# A minibinder for a putative MarR family transcriptional regulator

The target is a putative MarR family transcriptional regulator.

Target sequence: MDAEETQPVKHQSNSEPGSGDGQDLGPNLLYAIKQLELAIRSRMDTILRPAGITALQHTALTVLRRCDGLSSAELARTSFVTAQTMGEMIIALESRGLVSRRVDPHNRRQMPTSVTATGVELLDCYNAEVSALEEQMVSQLTLRKRGTLREYLHSCRAGLTGTEAH

Starting binder sequence: SDDDETDEELRAALKKALRRVRILIEYYKKQKDEKFVRPLLERLPKHEKSKRVARIMKRIMKKYGPDGDILKILEAIAKKLEKALA

Structure prediction before any mutation:
Amino acid sequence: MDAEETQPVKHQSNSEPGSGDGQDLGPNLLYAIKQLELAIRSRMDTILRPAGITALQHTALTVLRRCDGLSSAELARTSFVTAQTMGEMIIALESRGLVSRRVDPHNRRQMPTSVTATGVELLDCYNAEVSALEEQMVSQLTLRKRGTLREYLHSCRAGLTGTEAH
Amino acid sequence: SDDDETDEELRAALKKALRRVRILIEYYKKQKDEKFVRPLLERLPKHEKSKRVARIMKRIMKKYGPDGDILKILEAIAKKLEKALA
């Protein structure tokens, strides 16, 4: 069957006369993603305020939990912040006992960073609120569309980095 | 009987909860950072997958109140969990 589908339409037209009137003048995807990120960040900062950590610090802990042993330089590249900003953030997290750094005797110019047991506990304790925020964000999407959204975001990020991100 | 949790699953949850509480006790003794630890203590029951373990935590926290001494609360929770594992 089918094939249907056909079709379209092909017009023509290209239908070109109408294609730019509202679609191209409305929020493009760059803007839409930026607004979503800002909304997420605002809500995350509110959730995390009692613990005195920022959304960016929570993100760094989350990345390190998934990818143990990243240096501050590697984290900075992944997070699109300066090496100085990430270094200051890692120092702050280390001083609070949420991460630790160590010298790798085979790669002494880098100091791998690990999340401490306390840092993992922080992530676990806030997991319900973070999960509830995610559910609120995607509440109007079916489970299938949530999976598709995840795939699309991954593909978009890969397009900007040229390869797998991390 | 409140949930589908087996006795084996309950024991695993008790051990995990005790480990989590001990991490906070050790941290608090070293850092003395009440602003950091109190929100984590308050959230412990929410992140506990076992509803029976969460109820133990909530009951003890309610006994001491929202301004209760953090170390006393954490140690009371640890003691109750240890007793449940015995």
């Amino acid at each position: 069957m089918d094939a249907e589908e056909t079709q379209p339409v092909k017009h023509q037209s290209n239908s070109e006369p109408g294609s730019g009137d509202g679609q191209d003048l409305g929020p493009n995807l760059l803007y839409a993603i930026k607004q979503l990120e800002l909304a997420i960040r605002s809500r995350m900062d509110t959730i995390l305020r009692p613990a005195g950590i920022t959304a960016l610090q929570h993100t760094a802990l989350t990345v390190l939990r998934r990818c143990d042993g990243l240096s501050s330089a590697e984290l900075a590249r992944t997070s699109f912040v300066t090496a100085q900003t990430m270094g200051e953030m890692i120092i702050a997290l280390e001083s609070r006992g949420l991460v630790s750094r160590r010298v790798d005797p085979h790669n002494r110019r880098q100091m791998p960073t690990s999340v401490t047991a306390t840092g993992v506990e922080l992530l676990d304790c806030y997991n319900a609120e973070v999960s509830a925020l995610e559910e609120q964000m995607v509440s109007q999407l079916t489970l299938r569309k949530r999976g598709t959204l995840r795939e699309y975001l991954h593909s978009c990020r890969a397009g900007l980095t040229g390869t797998e991100a991390h | 009987s409140d949930d589908d949790e087996t006795d084996e699953e309950l024991r695993a949850a008790l051990k995990k909860a005790l480990r989590r509480v001990r991490i906070l006790i050790e941290y608090y003794k070293k850092q003395k950072d009440e602003k950091f630890v109190r929100p984590l203590l308050e959230r412990l029951p929410k992140h506990e997958k076992s509803k029976r373990v969460a109820r133990i935590m909530k009951r003890i926290m309610k006994k001491y109140g929202p301004d209760g001494d953090i170390l006393k609360i954490l140690e009371a929770i640890a003691k109750k969990l240890e007793k449940a594992l015995a």

Every structure and binding outcome here comes from computational prediction, and none has been measured.

## The helix contacts at target Tyr126 and Ala117

The first mutant changes binder arginine 43 to glutamate. Arg43, in the binder's second helix, lies against target Cys125 and Tyr126, hydrogen bonds to Tyr126 and forms a salt bridge with Glu129. Predicted affinity decreases sharply, and the starting design remains the baseline. The complex cannot be modelled with confidence, but a likely cause is charge reversal: glutamate would repel the target carboxylate that arginine attracts.

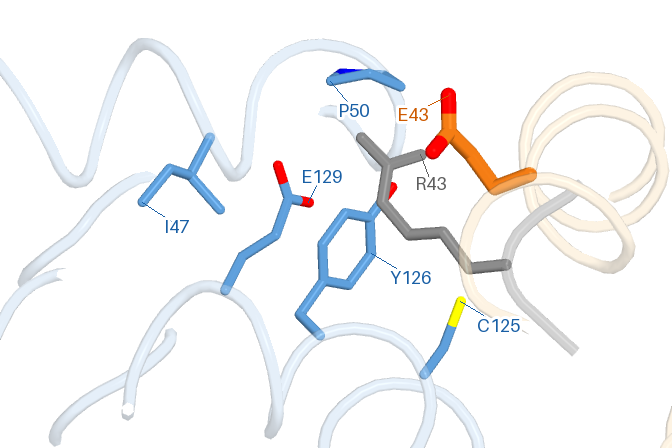
Binder arginine 43 to glutamate near target Cys125, Tyr126 and Glu129, with the old side chain gray, the new one orange and target residues blue. Only one of the repeated predictions is pictured each time, with dashes for its possible hydrogen bonds; the text counts only contacts that most of the models share.

The next mutant pairs isoleucine 23 to valine with leucine 44 to methionine. In the binder's first helix, Ile23 rests on target Ala117 and Thr118, while Leu44 in the second only grazes target Glu121 and Cys125. The pair is predicted to improve binding and becomes the baseline. Both new residues keep the old contacts, while binder Arg43 loses its hydrogen bond to Tyr126 and binder His47 stops packing on Cys125. These contacts do not explain the gain, and neither change can be credited alone.

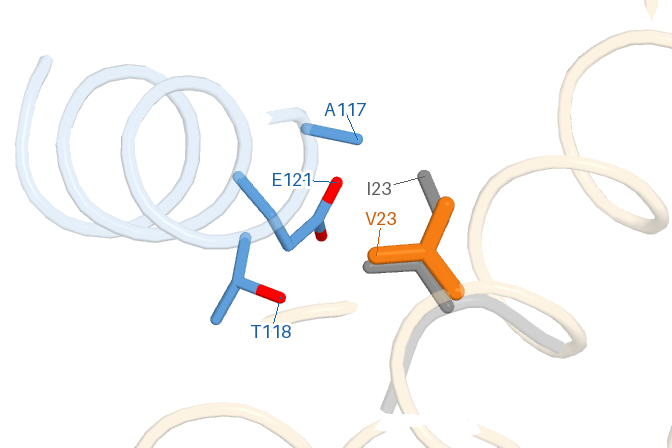
Binder isoleucine 23 to valine, beside target Ala117, Thr118 and Glu121.

Proline 39 to asparagine alters a second-helix binder residue that sits against target Pro50. Predicted affinity increases, and the change is carried forward. Asn39 keeps the Pro50 contact and adds a hydrogen bond to target Tyr126, and binder Arg43 regains its own bond to that tyrosine. The new polar contact may help, but so may simply removing proline, which lacks the backbone NH that a regular helix uses for hydrogen bonding.

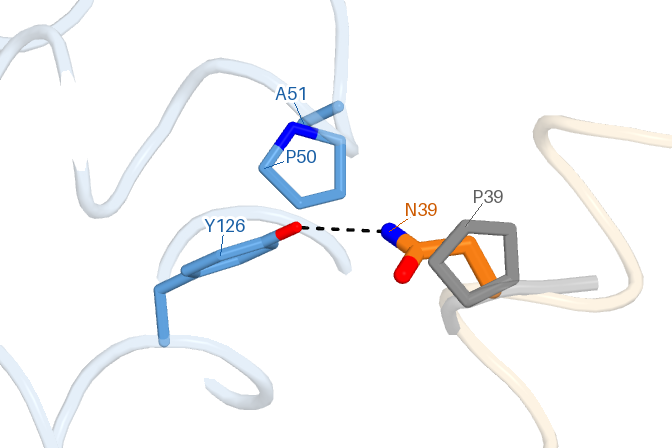
Binder proline 39 to asparagine, with target Pro50, Ala51 and Tyr126.

## The first helix, from target Glu121 to Arg96

Arginine 20 to alanine and valine 23 to phenylalanine are made together. Binder Arg20 packs against target Glu121 and forms a salt bridge with it, and Val23 covers target Ala117 and Thr118. The result is a large predicted loss, so neither is kept. No reliable bound arrangement emerges. Alanine gives up a charge pair and phenylalanine may be too bulky for this close approach between helices, but the two effects cannot be separated.

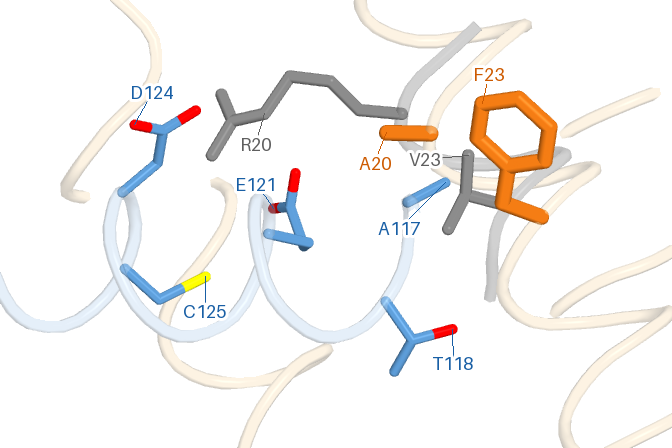
Binder arginine 20 to alanine and valine 23 to phenylalanine, near target Ala117, Thr118 and Glu121.

Binder Tyr27 hydrogen bonds to the backbone of target Arg96 and leans on Thr118. With tyrosine 27 to tryptophan, predicted affinity is about the same, and the baseline stands. Trp27 makes both interactions, probably because it too combines an aromatic face with a hydrogen bond donor. Elsewhere, binder Gln31 engages target Ser95 and Arg96, while Asn39 loses its bond to Tyr126.

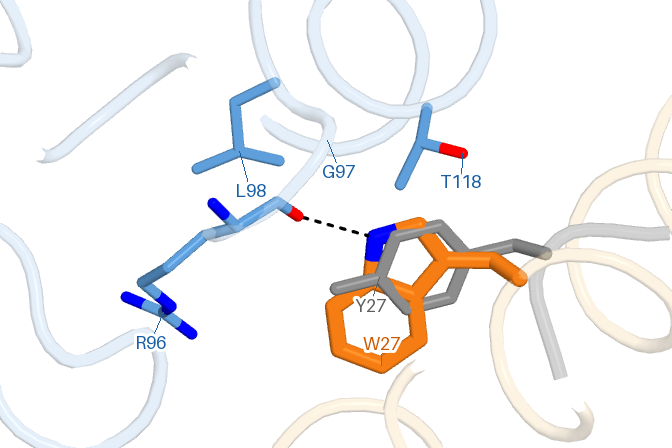
Binder tyrosine 27 to tryptophan, among target Arg96, Gly97, Leu98 and Thr118.

Leucine 24 to tyrosine enlarges a binder residue that now only brushes target Glu121. This mutant is predicted to bind much worse and is dropped. Tyr24 does pack on Glu121, but binder Met44 loses its contact there, and the bond from Arg43 to target Tyr126 disappears. The ring may crowd its neighbours or disturb packing between the binder's helices, though the contacts alone do not account for so large a loss.

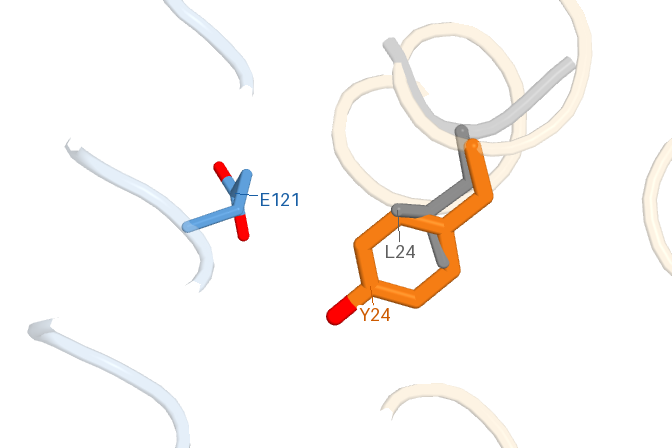
Binder leucine 24 to tyrosine, next to target Glu121.

## Target Pro50 and the helix bearing Leu122

Arginine 43 to alanine shortens the binder side chain that reaches target Cys125, Tyr126 and Glu129. The change is predicted to impair binding severely, and Arg43 stays. Ala43 touches only Cys125, and binder Asn39 shifts its hydrogen bond from Tyr126 to the backbone of target Pro50. Since alanine introduces no repulsion, the arginine itself appears valuable, probably for both its charge and its long reach.

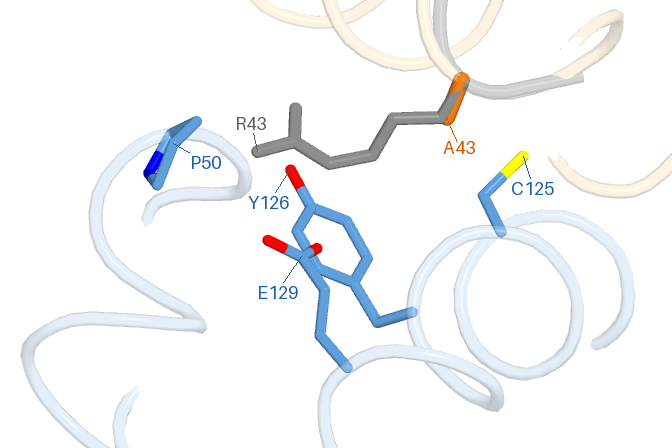
Binder arginine 43 to alanine, with target Cys125, Tyr126 and Glu129.

Another mutant combines asparagine 39 to phenylalanine with leucine 40 to valine. Binder Asn39 contacts target Pro50 and Tyr126, and Leu40 nestles against target Leu122 and Cys125. Predicted affinity decreases steeply, leaving the baseline in place. The modelled complex is too uncertain to read contacts from. Added bulk at 39 or reduced hydrophobic reach at 40 could be responsible.

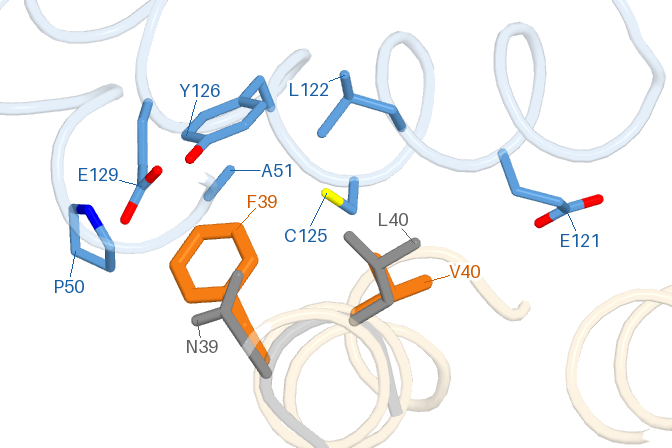
Binder asparagine 39 to phenylalanine and leucine 40 to valine, near target Pro50, Leu122, Cys125 and Tyr126.

Valine 23 to leucine lengthens the binder side chain over target Ala117 and Thr118. There is no clear predicted gain or loss, and valine is retained. Leu23 stays on Ala117 but trades Thr118 for Glu121. This surface seems to accept aliphatic side chains of somewhat different shapes.

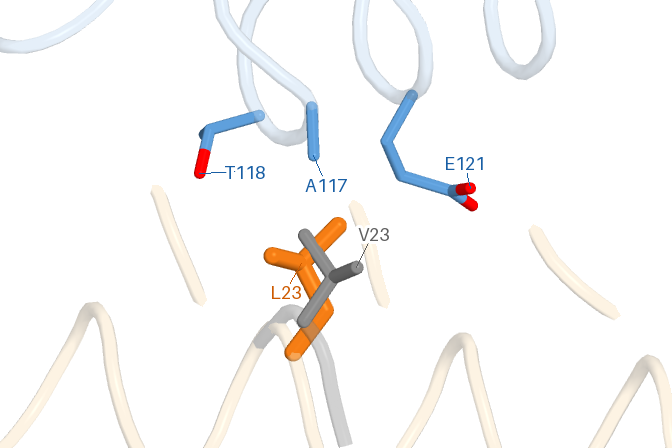
Binder valine 23 to leucine, facing target Ala117, Thr118 and Glu121.

Leucine 40 to valine is then made alone, at the binder position touching target Leu122 and Cys125. The mutant is predicted to bind far worse and is set aside. Val40 still meets Cys125 but no longer reaches Leu122, which likely leaves a gap in the hydrophobic packing. Valine is also less favorable in a helix. This change could explain the earlier loss with Phe39, so the effect of that phenylalanine remains unknown.

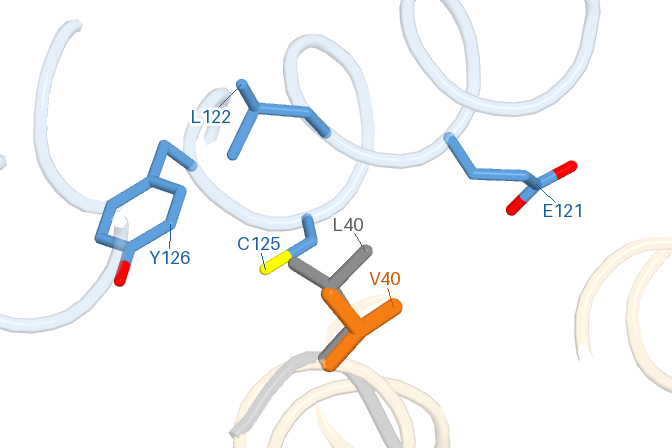
Binder leucine 40 to valine, against target Leu122, Cys125 and Tyr126.

Arginine 20 to asparagine comes with asparagine 39 to valine. Binder Arg20 makes a salt bridge with target Glu121, while Asn39 touches target Pro50 and hydrogen bonds to Tyr126. Predicted affinity holds roughly steady, and neither change is adopted. Asn20 hydrogen bonds to Glu121, and Val39 packs on target Pro50, Ala51 and Tyr126. Unless the changes offset each other, a neutral polar group can serve at 20, and nonpolar packing can replace the hydrogen bond at 39.

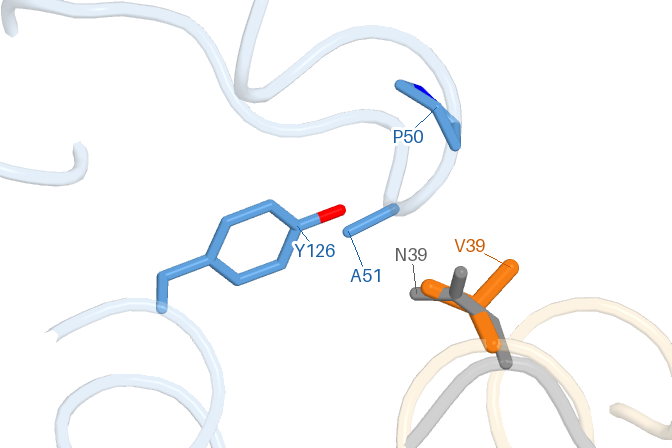
Binder asparagine 39 to valine, with target Pro50, Ala51 and Tyr126.

## The second helix and the flanks of the interface

Proline 45 to alanine affects a residue in the binder's second helix that has no consistent contact with the target. It brings a predicted gain and joins the baseline. Ala45 makes no stable contact either, but binder Arg19 gains a salt bridge with target Glu121, Val23 reaches the same glutamate, and Met44 settles on target Cys125. The effect is probably indirect: alanine favors a regular helix, which may seat the surrounding side chains better.

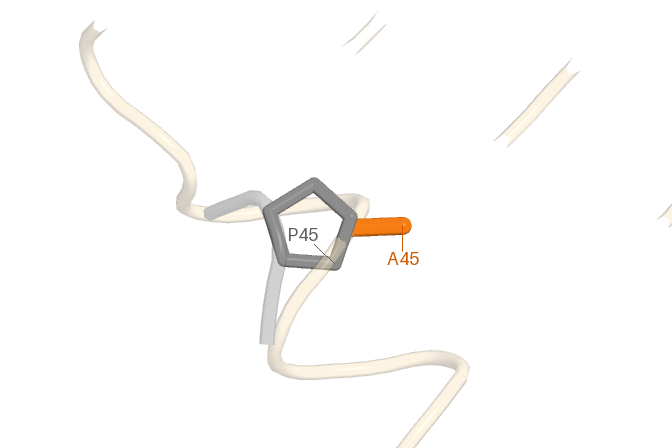
Binder proline 45 to alanine, with no target residue close enough to be drawn.

Tyrosine 27 to leucine is paired with arginine 43 to asparagine. Binder Tyr27 bonds to the target's Arg96 backbone and touches Thr118, while Arg43 lies on target Cys125 and Tyr126 and pairs with Glu129. Together they are predicted to impair binding heavily, and both are discarded. The prediction yields no dependable complex. Leucine has no side-chain donor, and asparagine lacks arginine's length and charge. The other results at 43 suggest that losing arginine could suffice, so the cost of Leu27 is unresolved.

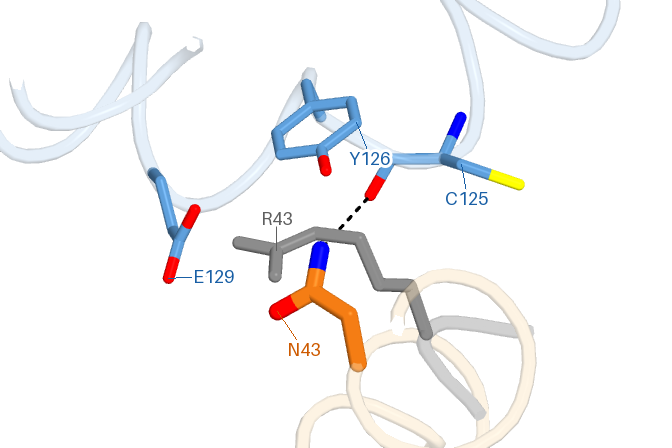
Binder arginine 43 to asparagine, near target Cys125, Tyr126 and Glu129.

Asparagine 39 to methionine revisits the binder residue that touches target Pro50 and bonds to Tyr126. Predicted affinity is essentially unchanged, so Asn39 remains. Met39 packs on target Pro50, Ala51 and Tyr126, much as valine does, while binder Arg19 loses its salt bridge. With such different side chains tolerated, the original gain here may owe more to removing proline than to a particular hydrogen bond.

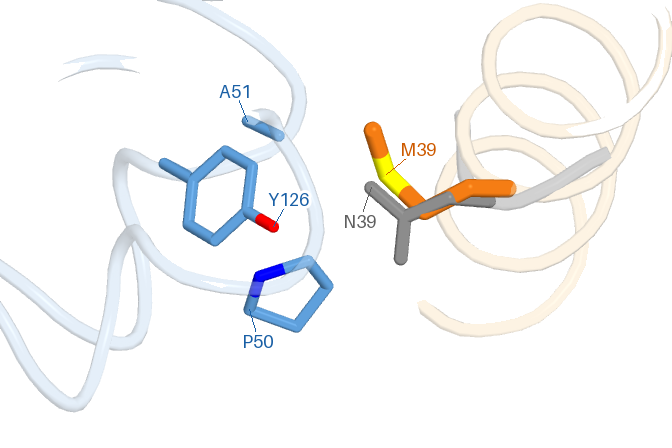
Binder asparagine 39 to methionine, beside target Pro50, Ala51 and Tyr126.

Histidine 47 to serine trims a binder residue that rests on target Ala128 and hydrogen bonds to Glu129. The mutant is predicted to bind about as well as the baseline, which keeps histidine. Ser47 has no lasting contact with the target, suggesting that these interactions at the rim contribute little.

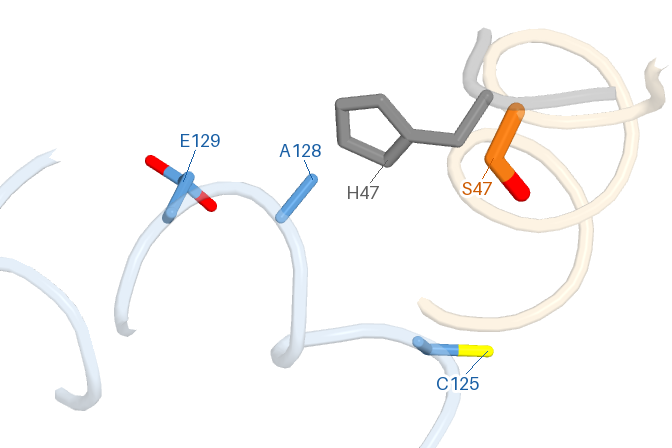
Binder histidine 47 to serine, near target Cys125, Ala128 and Glu129.

## The resulting interface

The best design carries isoleucine 23 to valine, proline 39 to asparagine, leucine 44 to methionine and proline 45 to alanine. It is predicted to bind far better than the starting design, with a confidently modelled interface.

Final binder sequence: SDDDETDEELRAALKKALRRVRVLIEYYKKQKDEKFVRNLLERMAKHEKSKRVARIMKRIMKKYGPDGDILKILEAIAKKLEKALA

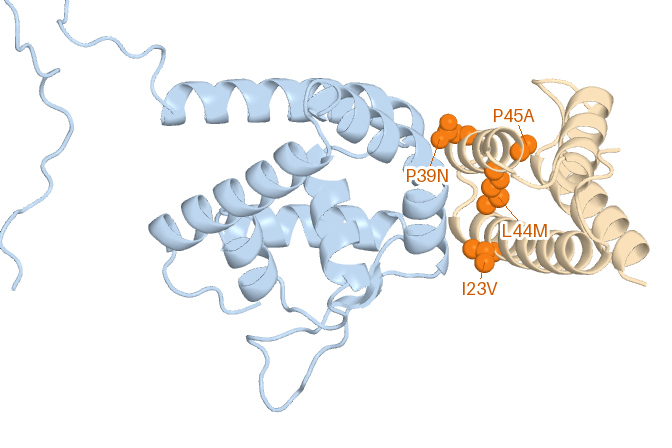
The final complex, with the target pale blue, the binder pale orange and the side chains that differ from the start as orange spheres.

The predictions most clearly favor arginine at binder position 43, reaching across target Cys125 and Tyr126 to Glu129, and leucine at 40, long enough to meet target Leu122. Binder Phe36 contacts target Ala51, Leu98, Thr118 and Leu122 and looks central, although it is never varied.

On the first helix, they favor a modest aliphatic residue at 23, an aromatic hydrogen bond donor at 27 for the target's Arg96 backbone, and a positive or polar group at 20 facing target Glu121. Position 39 accepts polar or nonpolar side chains, and 47 appears dispensable. The predictions argue against proline at 39 or 45, tyrosine at 24, a shorter side chain at 40, and an acidic or short one at 43.